# Shaping a nanobody against a helix-turn-helix protein

The starting design is a nanobody whose three binding loops, CDR1 to CDR3, rest against a helix-turn-helix domain-containing protein from Actinomycetes. All structures and rankings here come from computation, and no affinity has been measured.

Target sequence: MKAESRRAALTREELLALPAVIDLQTAARAFGMGRTKAYDLARAGEFPCRVLRINNIYHVPTAELLRVLGVSEDSTDPVDDGPER

Starting nanobody: QVQLVQSGGGLVQAGGSLRLSCAASVRDADIFNMGWYRQAPGKQRELVADIGSVIGPDYADSGKGRFTISRDNAKNTVYLQMNRLKPEDTAVYYCHARYTYKGAYEAWGQGTQVTVSS

Computed backbone of the complex, before any changes:
């Protein structure tokens, strides 16, 4: 049961050490999202950050993940925003 | 999708404690980060502390060791316990949340004044 979907203990340091591109499941853990929901949202183009599909595998640029999570090496207020909703 | 309602705050003497609360009213959204920012007169709004649904808490240096953030995921509520308050902590404190709903979005609370008298 503990296998995969909720391996949730990503620390801030671990996020900053991720490779430049990561798999969808790793990105989904950062949002507290299970595997099925992450895949469904990615297929619908509704995952919370940008997703790339390469060789039928979803990838997430780490910089996009960090930006959406509000985790920045800069540590300055990342007021950057997507839409103003 | 997400509305934040703050409570707590007020006037306290230096050395005292306050606990801020922020409850999220959520419809069809999942909050993945909540936290507190503050803005003192004439200064820029700055992060105080935040906590993720799965990522542990992080604190700005100004409150580290004195402030504790915690989150009740079942109630979508975040708390900031502030101990050993100093006059320099006087500011308007804002709750903040980041959430997913077909994309990623942010919400802000209305703000609450914290005043620490010497």
């Amino acid at each position: 049961m503990k296998a995969e979907s909720r391996r949730a203990a990503l620390t801030r340091e671990e996020l900053l050490a991720l490779p430049a591109v990561i798999d969808l499941q790793t990105a989904a853990r950062a949002f507290g999202m299970g595997r099925t929901k992450a895949y469904d949202l990615a297929r619908a183009g509704e995952f919370p950050c940008r997703v790339l599909r390469i060789n039928n595998i979803y990838h997430v640029p780490t910089a996009e993940l960090l930006r959406v999570l509000g985790v920045s090496e800069d540590s300055t207020d990342p007021v950057d925003d997507g839409p103003e909703r | 999708q997400v509305q934040l309602v703050q409570s707590g705050g007020g006037l306290v003497q230096a050395g005292g404690s306050l606990r801020l609360s922020c409850a999220a009213s959520v419809r069809d959204a999942d909050i993945f980060n909540m936290g507190w920012y503050r803005q003192a007169p004439g200064k820029q709004r700055e992060l105080v502390a935040d906590i993720g649904s799965v990522i542990g808490p992080d604190y700005a240096d100004s409150g580290k060791g004195r402030f504790t953030i915690s989150r009740d995921n079942a109630k979508n509520t975040v708390y900031l316990q502030m101990n050993r308050l100093k006059p320099e902590d006087t500011a308007v404190y804002y709750c903040h949340a980041r959430y997913t709903y077909k994309g990623a979005y942010e919400a802000w609370g209305q703000g609450t004044q914290v005043t620490v008298s010497s």

In CDR1, Phe32 lies against target Phe31, Val68 and Leu69, while Asp30 pairs with target Lys37. CDR2 reaches the target's N-terminal region, including Arg12 and Leu15, and CDR3 covers the loop bearing target Glu46 and Pro48.

Numbering is sequential along each chain, without an antibody scheme, and residues belong to the nanobody unless marked as the target's. Each variant is built on and compared with the template, the best design so far.

## The contact residues of the three loops

Problem. Asp58 in CDR2 forms a salt bridge with target Arg12, and Gly103 in CDR3 shares a backbone hydrogen bond with target Glu46. What does p.Asp58Trp/p.Gly103Pro do?

Solution. The variant ranks worse and has no reliable pose. Tryptophan removes the charge and proline cannot donate a backbone hydrogen bond, so either could be responsible.

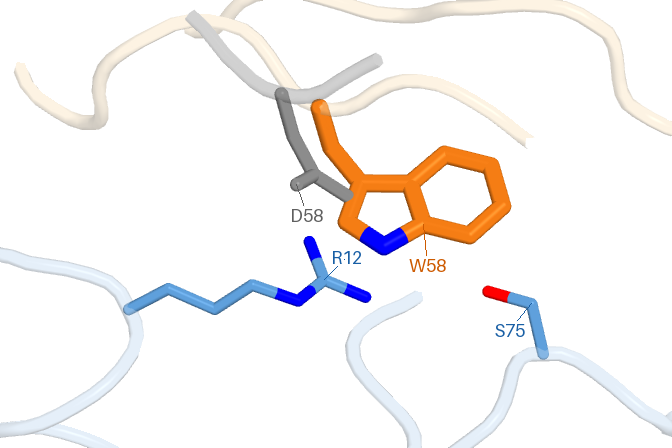
The site of p.Asp58Trp with target Arg12 and Ser75, showing the old side chain in gray, the new in orange and target residues in blue. Dashes in these pictures mark polar contacts in a single prediction; the discussion ignores those that don't recur across predictions.

Problem. Phe32 sits on target Phe31, Val68 and Leu69, and Lys102 in CDR3 leans on target Glu46. How does p.Phe32Leu/p.Lys102Tyr fare?

Solution. Computed binding goes down, and the placement is too uncertain to read contacts. Leucine may cover the hydrophobic patch less fully, while tyrosine gives up a positive charge beside an acidic residue.

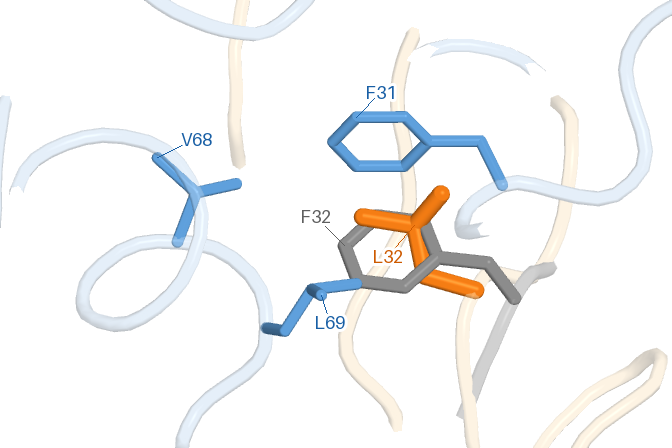
The p.Phe32Leu mutation, overlaid on the template's pose, with target Phe31, Val68 and Leu69.

Problem. In CDR2, Ser53 grazes target Phe31 and Gly32, and Val54 rests on target Ala8 and Ala30. What follows from p.Ser53Leu/p.Val54Gln?

Solution. The predicted effect is negative, with no dependable pose. Both side chains grow, and polar glutamine may be a poor match for the two alanines.

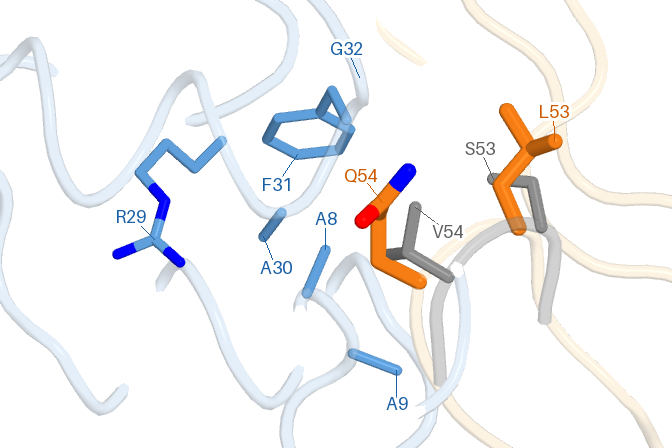
The p.Ser53Leu/p.Val54Gln pair with target Ala8, Ala9 and Arg29 through Gly32.

Problem. Ile55 in CDR2 contacts target Leu15 and Leu69, and Ala104 in CDR3 contacts target Pro48. How does p.Ile55Phe/p.Ala104Val compare?

Solution. It is inferior by the score and cannot be placed with confidence. Both positions stay hydrophobic, so added bulk is a plausible cause.

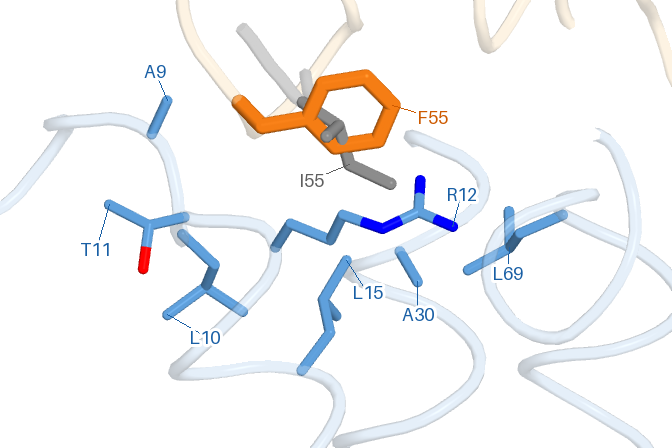
The p.Ile55Phe mutation near target Arg12, Leu15, Ala30 and Leu69.

Problem. Given Asp58's salt bridge to target Arg12 and Ala104's contact with target Pro48, what is expected of p.Asp58Asn/p.Ala104Glu?

Solution. This is expected to be a weaker binder, and its pose is unresolved. One mutation neutralizes an ion pair and the other brings charge to a nonpolar contact, but their effects cannot be separated.

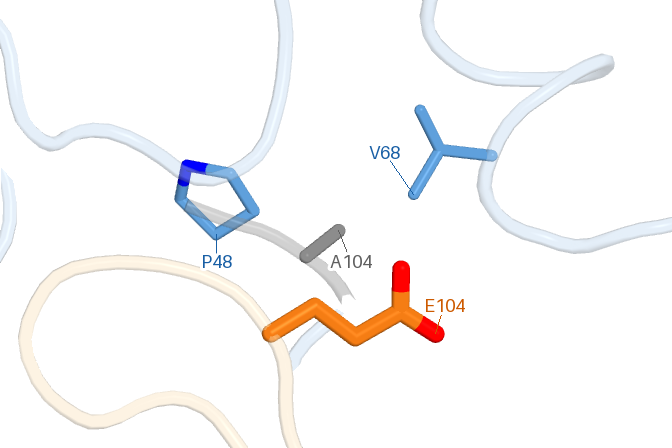
The p.Ala104Glu mutation with target Pro48 and Val68.

Problem. What happens with p.Phe32Val/p.Asp58Glu, which alters the ring on target Phe31, Val68 and Leu69 and the acid paired with target Arg12?

Solution. The ranking is worse, without a trustworthy pose. Glutamate keeps the charge, which casts suspicion on the much smaller valine, though the acid's extra length could also matter.

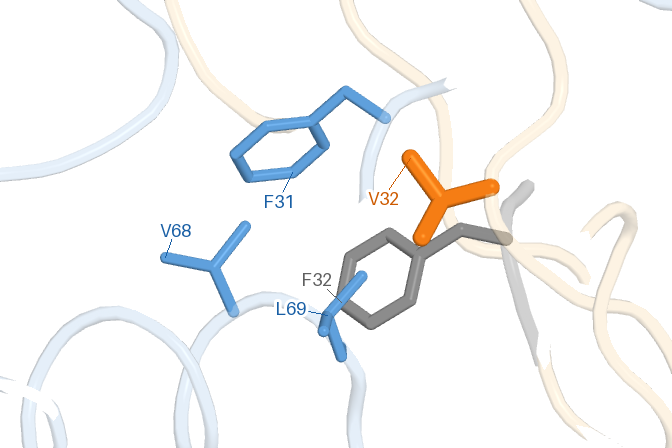
The p.Phe32Val mutation with target Phe31, Val68 and Leu69.

Problem. Ser53 brushes target Phe31 and Gly32, while Ile55 lies against target Leu15 and Leu69. What does p.Ser53Gly/p.Ile55Arg bring?

Solution. Computed binding falls and no clear pose emerges. Arginine probably suits two leucines poorly, and glycine may loosen the loop. The starting design remains the template.

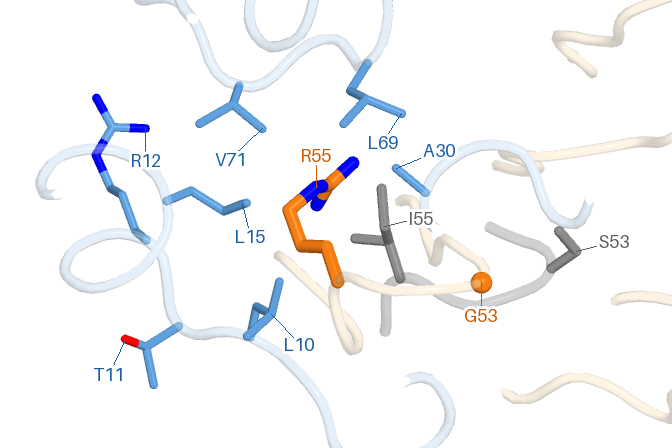
The p.Ser53Gly/p.Ile55Arg pair, with target residues including Arg12, Leu15, Ala30 and Leu69.

## Around target Leu69 and Pro48

Problem. Asn33 in CDR1 has no consistent target contact, and Arg98 in CDR3 only skims target Arg67 through Gly70. What is the effect of p.Asn33Met/p.Arg98Lys?

Solution. The variant ranks far better and becomes the template. Lys98 hydrogen-bonds to the backbone of target Val68 and Leu69, Met33 lightly touches target Arg12 and Leu69, and Val54 gains contact with target Gly32. Lysine's compact amino group probably suits the carbonyls exposed at this helix end, although methionine may share the credit.

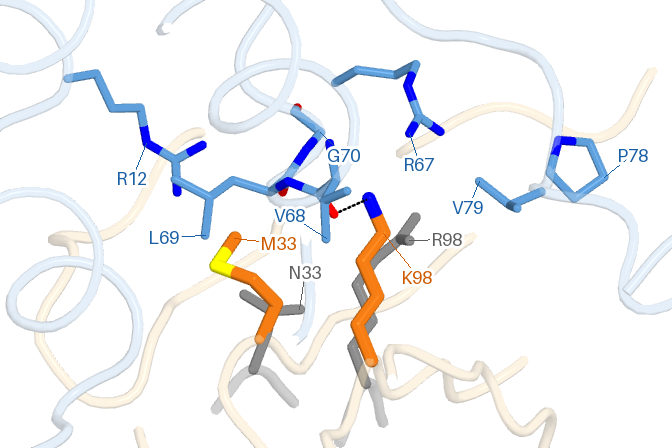
The p.Asn33Met/p.Arg98Lys pair, with target residues including Arg12 and Arg67 through Gly70.

Problem. The backbone of Gly56 in CDR2 hydrogen-bonds to target Leu10 and Arg12, and Ala104 rests on target Pro48. How does p.Gly56Pro/p.Ala104Arg perform?

Solution. The predicted effect is negative. The pose shifts, and Pro56 meets target Thr11 and keeps the bond to target Arg12 but loses that to target Leu10. Arg104 lies on target Pro48 and Val68, close to target Arg67. Charge repulsion and the missing bond are both plausible costs.

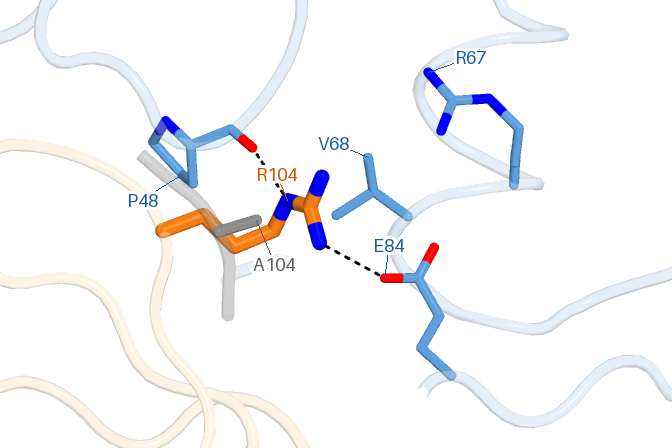
The p.Ala104Arg mutation with target Pro48, Arg67, Val68 and Glu84.

Problem. In CDR3, Thr100 contacts target Pro48, while Glu106 has no lasting partner. What comes of p.Thr100Ile/p.Glu106Ser?

Solution. Computed binding goes up, and both mutations are carried forward. Ile100 reaches target Phe31 as well as Pro48, and Ser106 grazes target Asp80 and Asp81, though Lys98 loses its bond to target Leu69. Extra hydrophobic surface may help, as may removing a negative charge near the target's acidic tail.

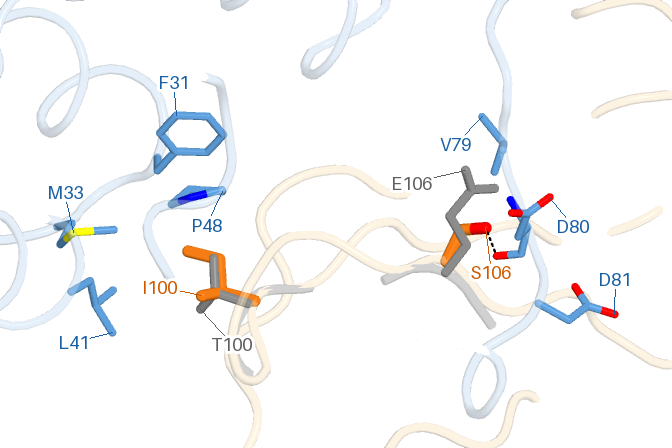
The p.Thr100Ile/p.Glu106Ser pair, with target residues including Phe31, Pro48, Asp80 and Asp81.

## The rim near target Arg12 and the target's tail

Problem. Ile51 in CDR2 has only glancing contact with target Arg12, and His96 in CDR3 has no steady contact. Where does p.Ile51Leu/p.His96Asn rank?

Solution. It ranks about level, so the template stays. Neither new residue engages the target consistently. Tyr105 gains contacts with target Asp81, Gly82 and Pro83, while Lys98 loses its bond to target Val68; these changes may offset each other or matter little.

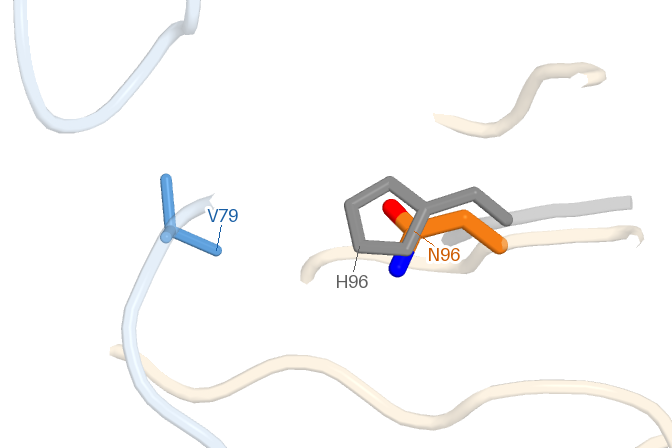
The p.His96Asn mutation with target Val79.

Problem. Met33 lightly touches target Arg12 and Leu69, and Asp58 lies against target Arg12. What does p.Met33Phe/p.Asp58Trp do?

Solution. The variant is far inferior by the score. Yet both rings contact target Arg12, Phe33 also presses on target Leu69, Lys98 regains its bond to that leucine, and Trp108 meets target Pro78. These contacts do not explain the drop, though crowding around the arginine is possible.

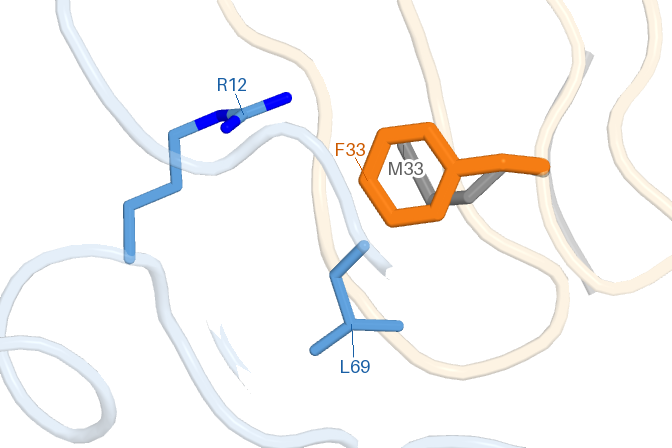
The p.Met33Phe mutation with target Arg12 and Leu69.

Problem. Gly56 now has a backbone hydrogen bond to target Arg12, and Tyr105 in CDR3 just reaches target Arg85. How does p.Gly56Ala/p.Tyr105Asn compare?

Solution. It is expected to be a stronger binder and becomes the template. In a shifted pose, Ala56 bonds backbone to backbone with target Leu10 and rests on target Thr11, while Asn105 has no stable contact. Lys98 recovers its bond to target Leu69. Target Arg12 loses its Asp50 salt bridge and Ile55 contact, and Ile100 leaves target Phe31. Alanine may steady the loop while keeping the amide hydrogen that proline lacks, but its contribution is not isolated.

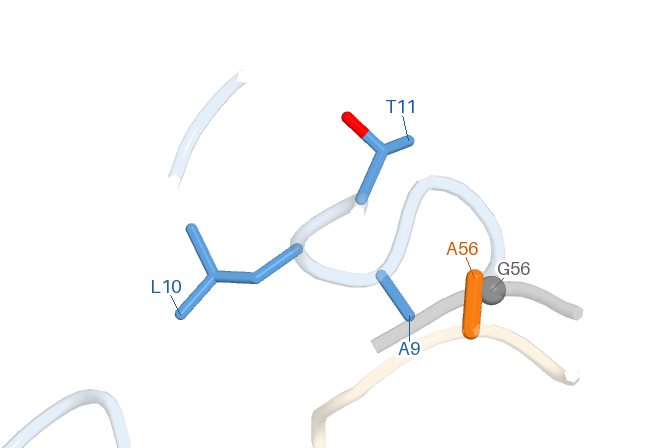
The p.Gly56Ala mutation with target Ala9, Leu10 and Thr11.

## The hydrophobic patch and its polar borders

Problem. Asp30 forms a salt bridge with target Lys37, and Ile55 sits against target Leu15 and Leu69. What follows from p.Asp30Asn/p.Ile55Arg?

Solution. Computed binding goes down. The pose moves, and Asn30 merely brushes target Phe31 and Met33. Arg55 stays on target Leu15 and bonds to the backbone of target Leu69, a bond that Lys98 loses. The nanobody's Met33 settles on that leucine, while Val54 leaves target Gly32. Losing the salt bridge and the isoleucine's nonpolar fit may outweigh the gains.

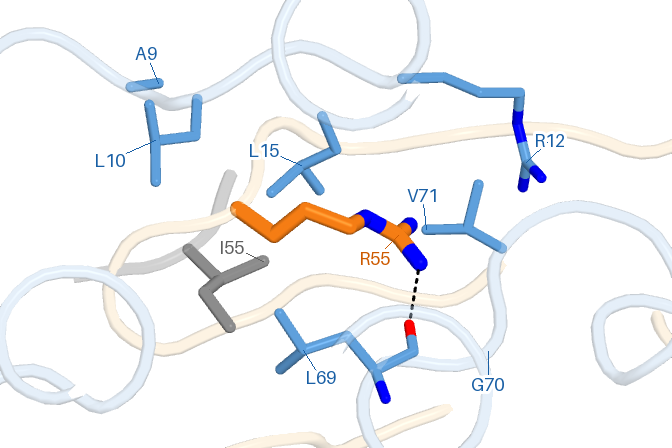
The p.Ile55Arg mutation, with target residues including Leu15, Leu69 and Gly70.

Problem. Phe32 spans target Phe31, Val68 and Leu69, whereas Asp58 now scarcely reaches target Arg12. What is predicted for p.Phe32Leu/p.Asp58Glu?

Solution. The predicted effect is strongly negative. Leu32 retains only target Phe31, and Glu58 lies against target Arg12. Met33 and Lys98 close onto target Leu69 and Ala104 onto target Val68, but Lys98 loses its backbone bonds to both. The aromatic ring may fill this patch in a way that also positions the lysine.

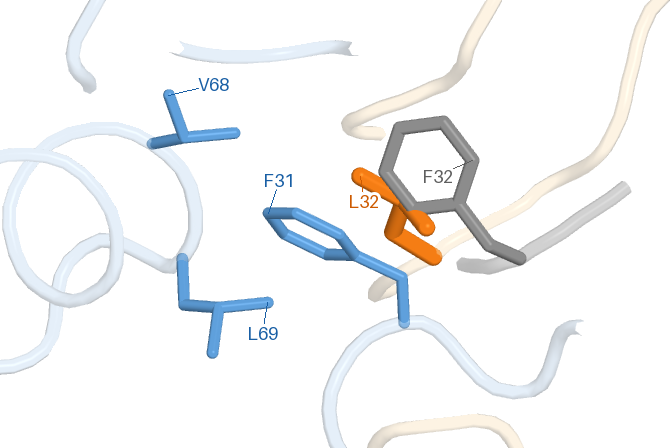
The p.Phe32Leu mutation with target Phe31, Val68 and Leu69.

Problem. With Phe32 on target Phe31, Val68 and Leu69, and Ile100 on target Pro48, how does p.Phe32Leu/p.Ile100Leu fare?

Solution. It ranks far worse. The pose shifts, with Leu32 missing target Val68 and Leu100 still on target Pro48. Lys102 and Gly103 let go of target Glu46, and Lys98 loses its bond to target Leu69. New contacts, including Met33 with target Leu69 and two with the target's tail, do not compensate. Every replacement of Phe32 has accompanied a decline, which suggests the ring matters, though none was tested alone.

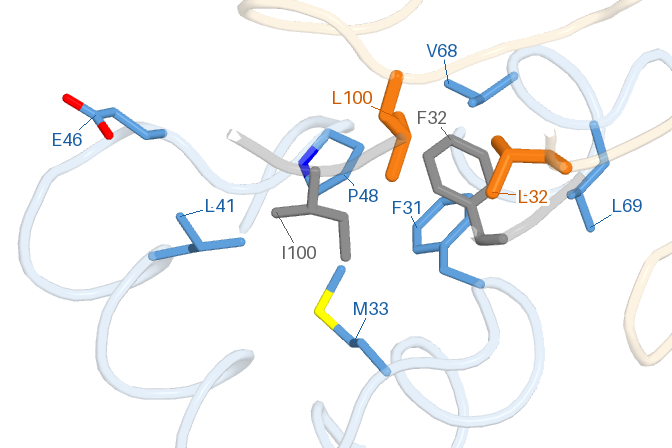
The p.Phe32Leu/p.Ile100Leu pair, with target residues including Phe31, Glu46, Pro48, Val68 and Leu69.

Problem. Asp30 pairs with target Lys37, and Gly103 bonds to the backbone of target Glu46. What does p.Asp30Glu/p.Gly103Ile change?

Solution. A much weaker binder is predicted. Glu30 preserves the salt bridge and Ile100 regains target Phe31, but Ile103 has no steady contact. The lost backbone bond is the likelier cause, since glycine can adopt conformations that isoleucine and proline disfavor.

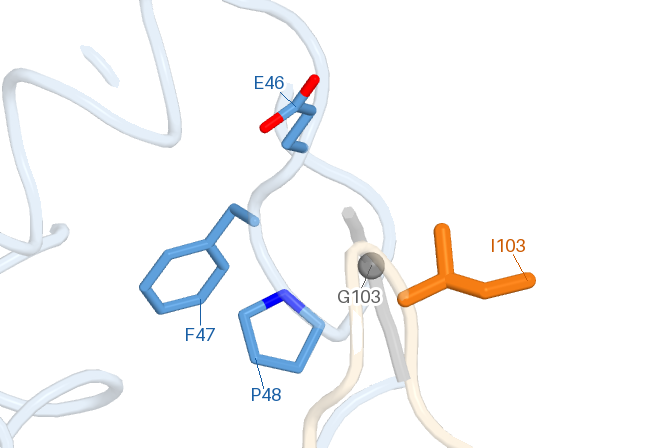
The p.Gly103Ile mutation with target Glu46, Phe47 and Pro48.

Problem. Ser53 skims target Phe31 and Gly32, and Asp58 skims target Arg12. What is the result of p.Ser53Gln/p.Asp58Asn?

Solution. Computed binding is essentially unchanged, and the template is kept. Both new residues make the same faint contacts as before, suggesting that the charge at 58 is dispensable in this pose.

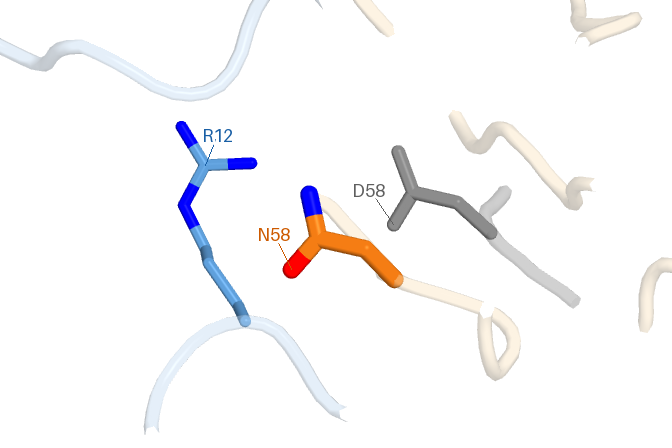
The p.Asp58Asn mutation with target Arg12.

## What this target wants from a binder

The best design overall carries p.Asn33Met/p.Gly56Ala/p.Arg98Lys/p.Thr100Ile/p.Tyr105Asn/p.Glu106Ser. It ranks far better than the start, and its predicted interface is confident.

Final nanobody: QVQLVQSGGGLVQAGGSLRLSCAASVRDADIFMMGWYRQAPGKQRELVADIGSVIAPDYADSGKGRFTISRDNAKNTVYLQMNRLKPEDTAVYYCHAKYIYKGANSAWGQGTQVTVSS

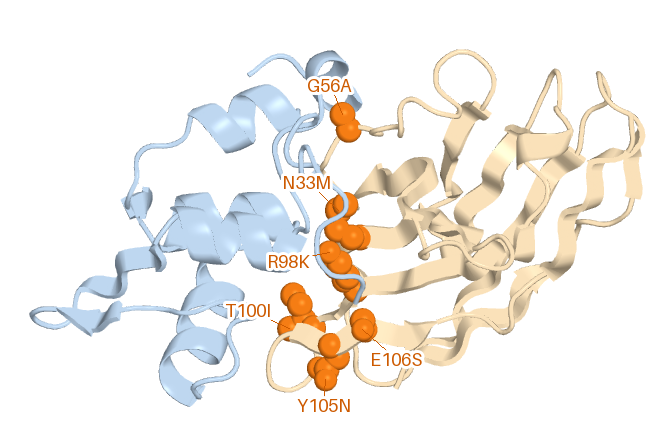
The final complex, with the target in pale blue, the nanobody in pale orange and the changed side chains as orange spheres.

The predictions favor a hydrophobic center, with an aromatic Phe32 on target Phe31, Val68 and Leu69 and an aliphatic Ile55 on target Leu15 and Leu69. Beside it they favor Lys98, bonding to the backbone of target Val68 and Leu69, which arrived with Met33 in the largest gain.

At one edge, compact Val54 and Ala56 bond to the backbone of target Leu10. At the other, Ile100 and the small Ala104 cover target Pro48, while Lys102 and Gly103 hold target Glu46. An acid at 30 pairs with target Lys37. Positions 51, 53, 58 and 96 appear to tolerate the aliphatic or polar substitutions that left the ranking level.

Because mutations came in pairs, individual blame remains an inference. The predictions nonetheless argue against shrinking Phe32, putting arginine or a ring at 55, replacing Gly103, adding bulk or charge at 104, and placing aromatics at both 33 and 58. Extra contacts alone are a poor guide, particularly when they come at the expense of backbone hydrogen bonds.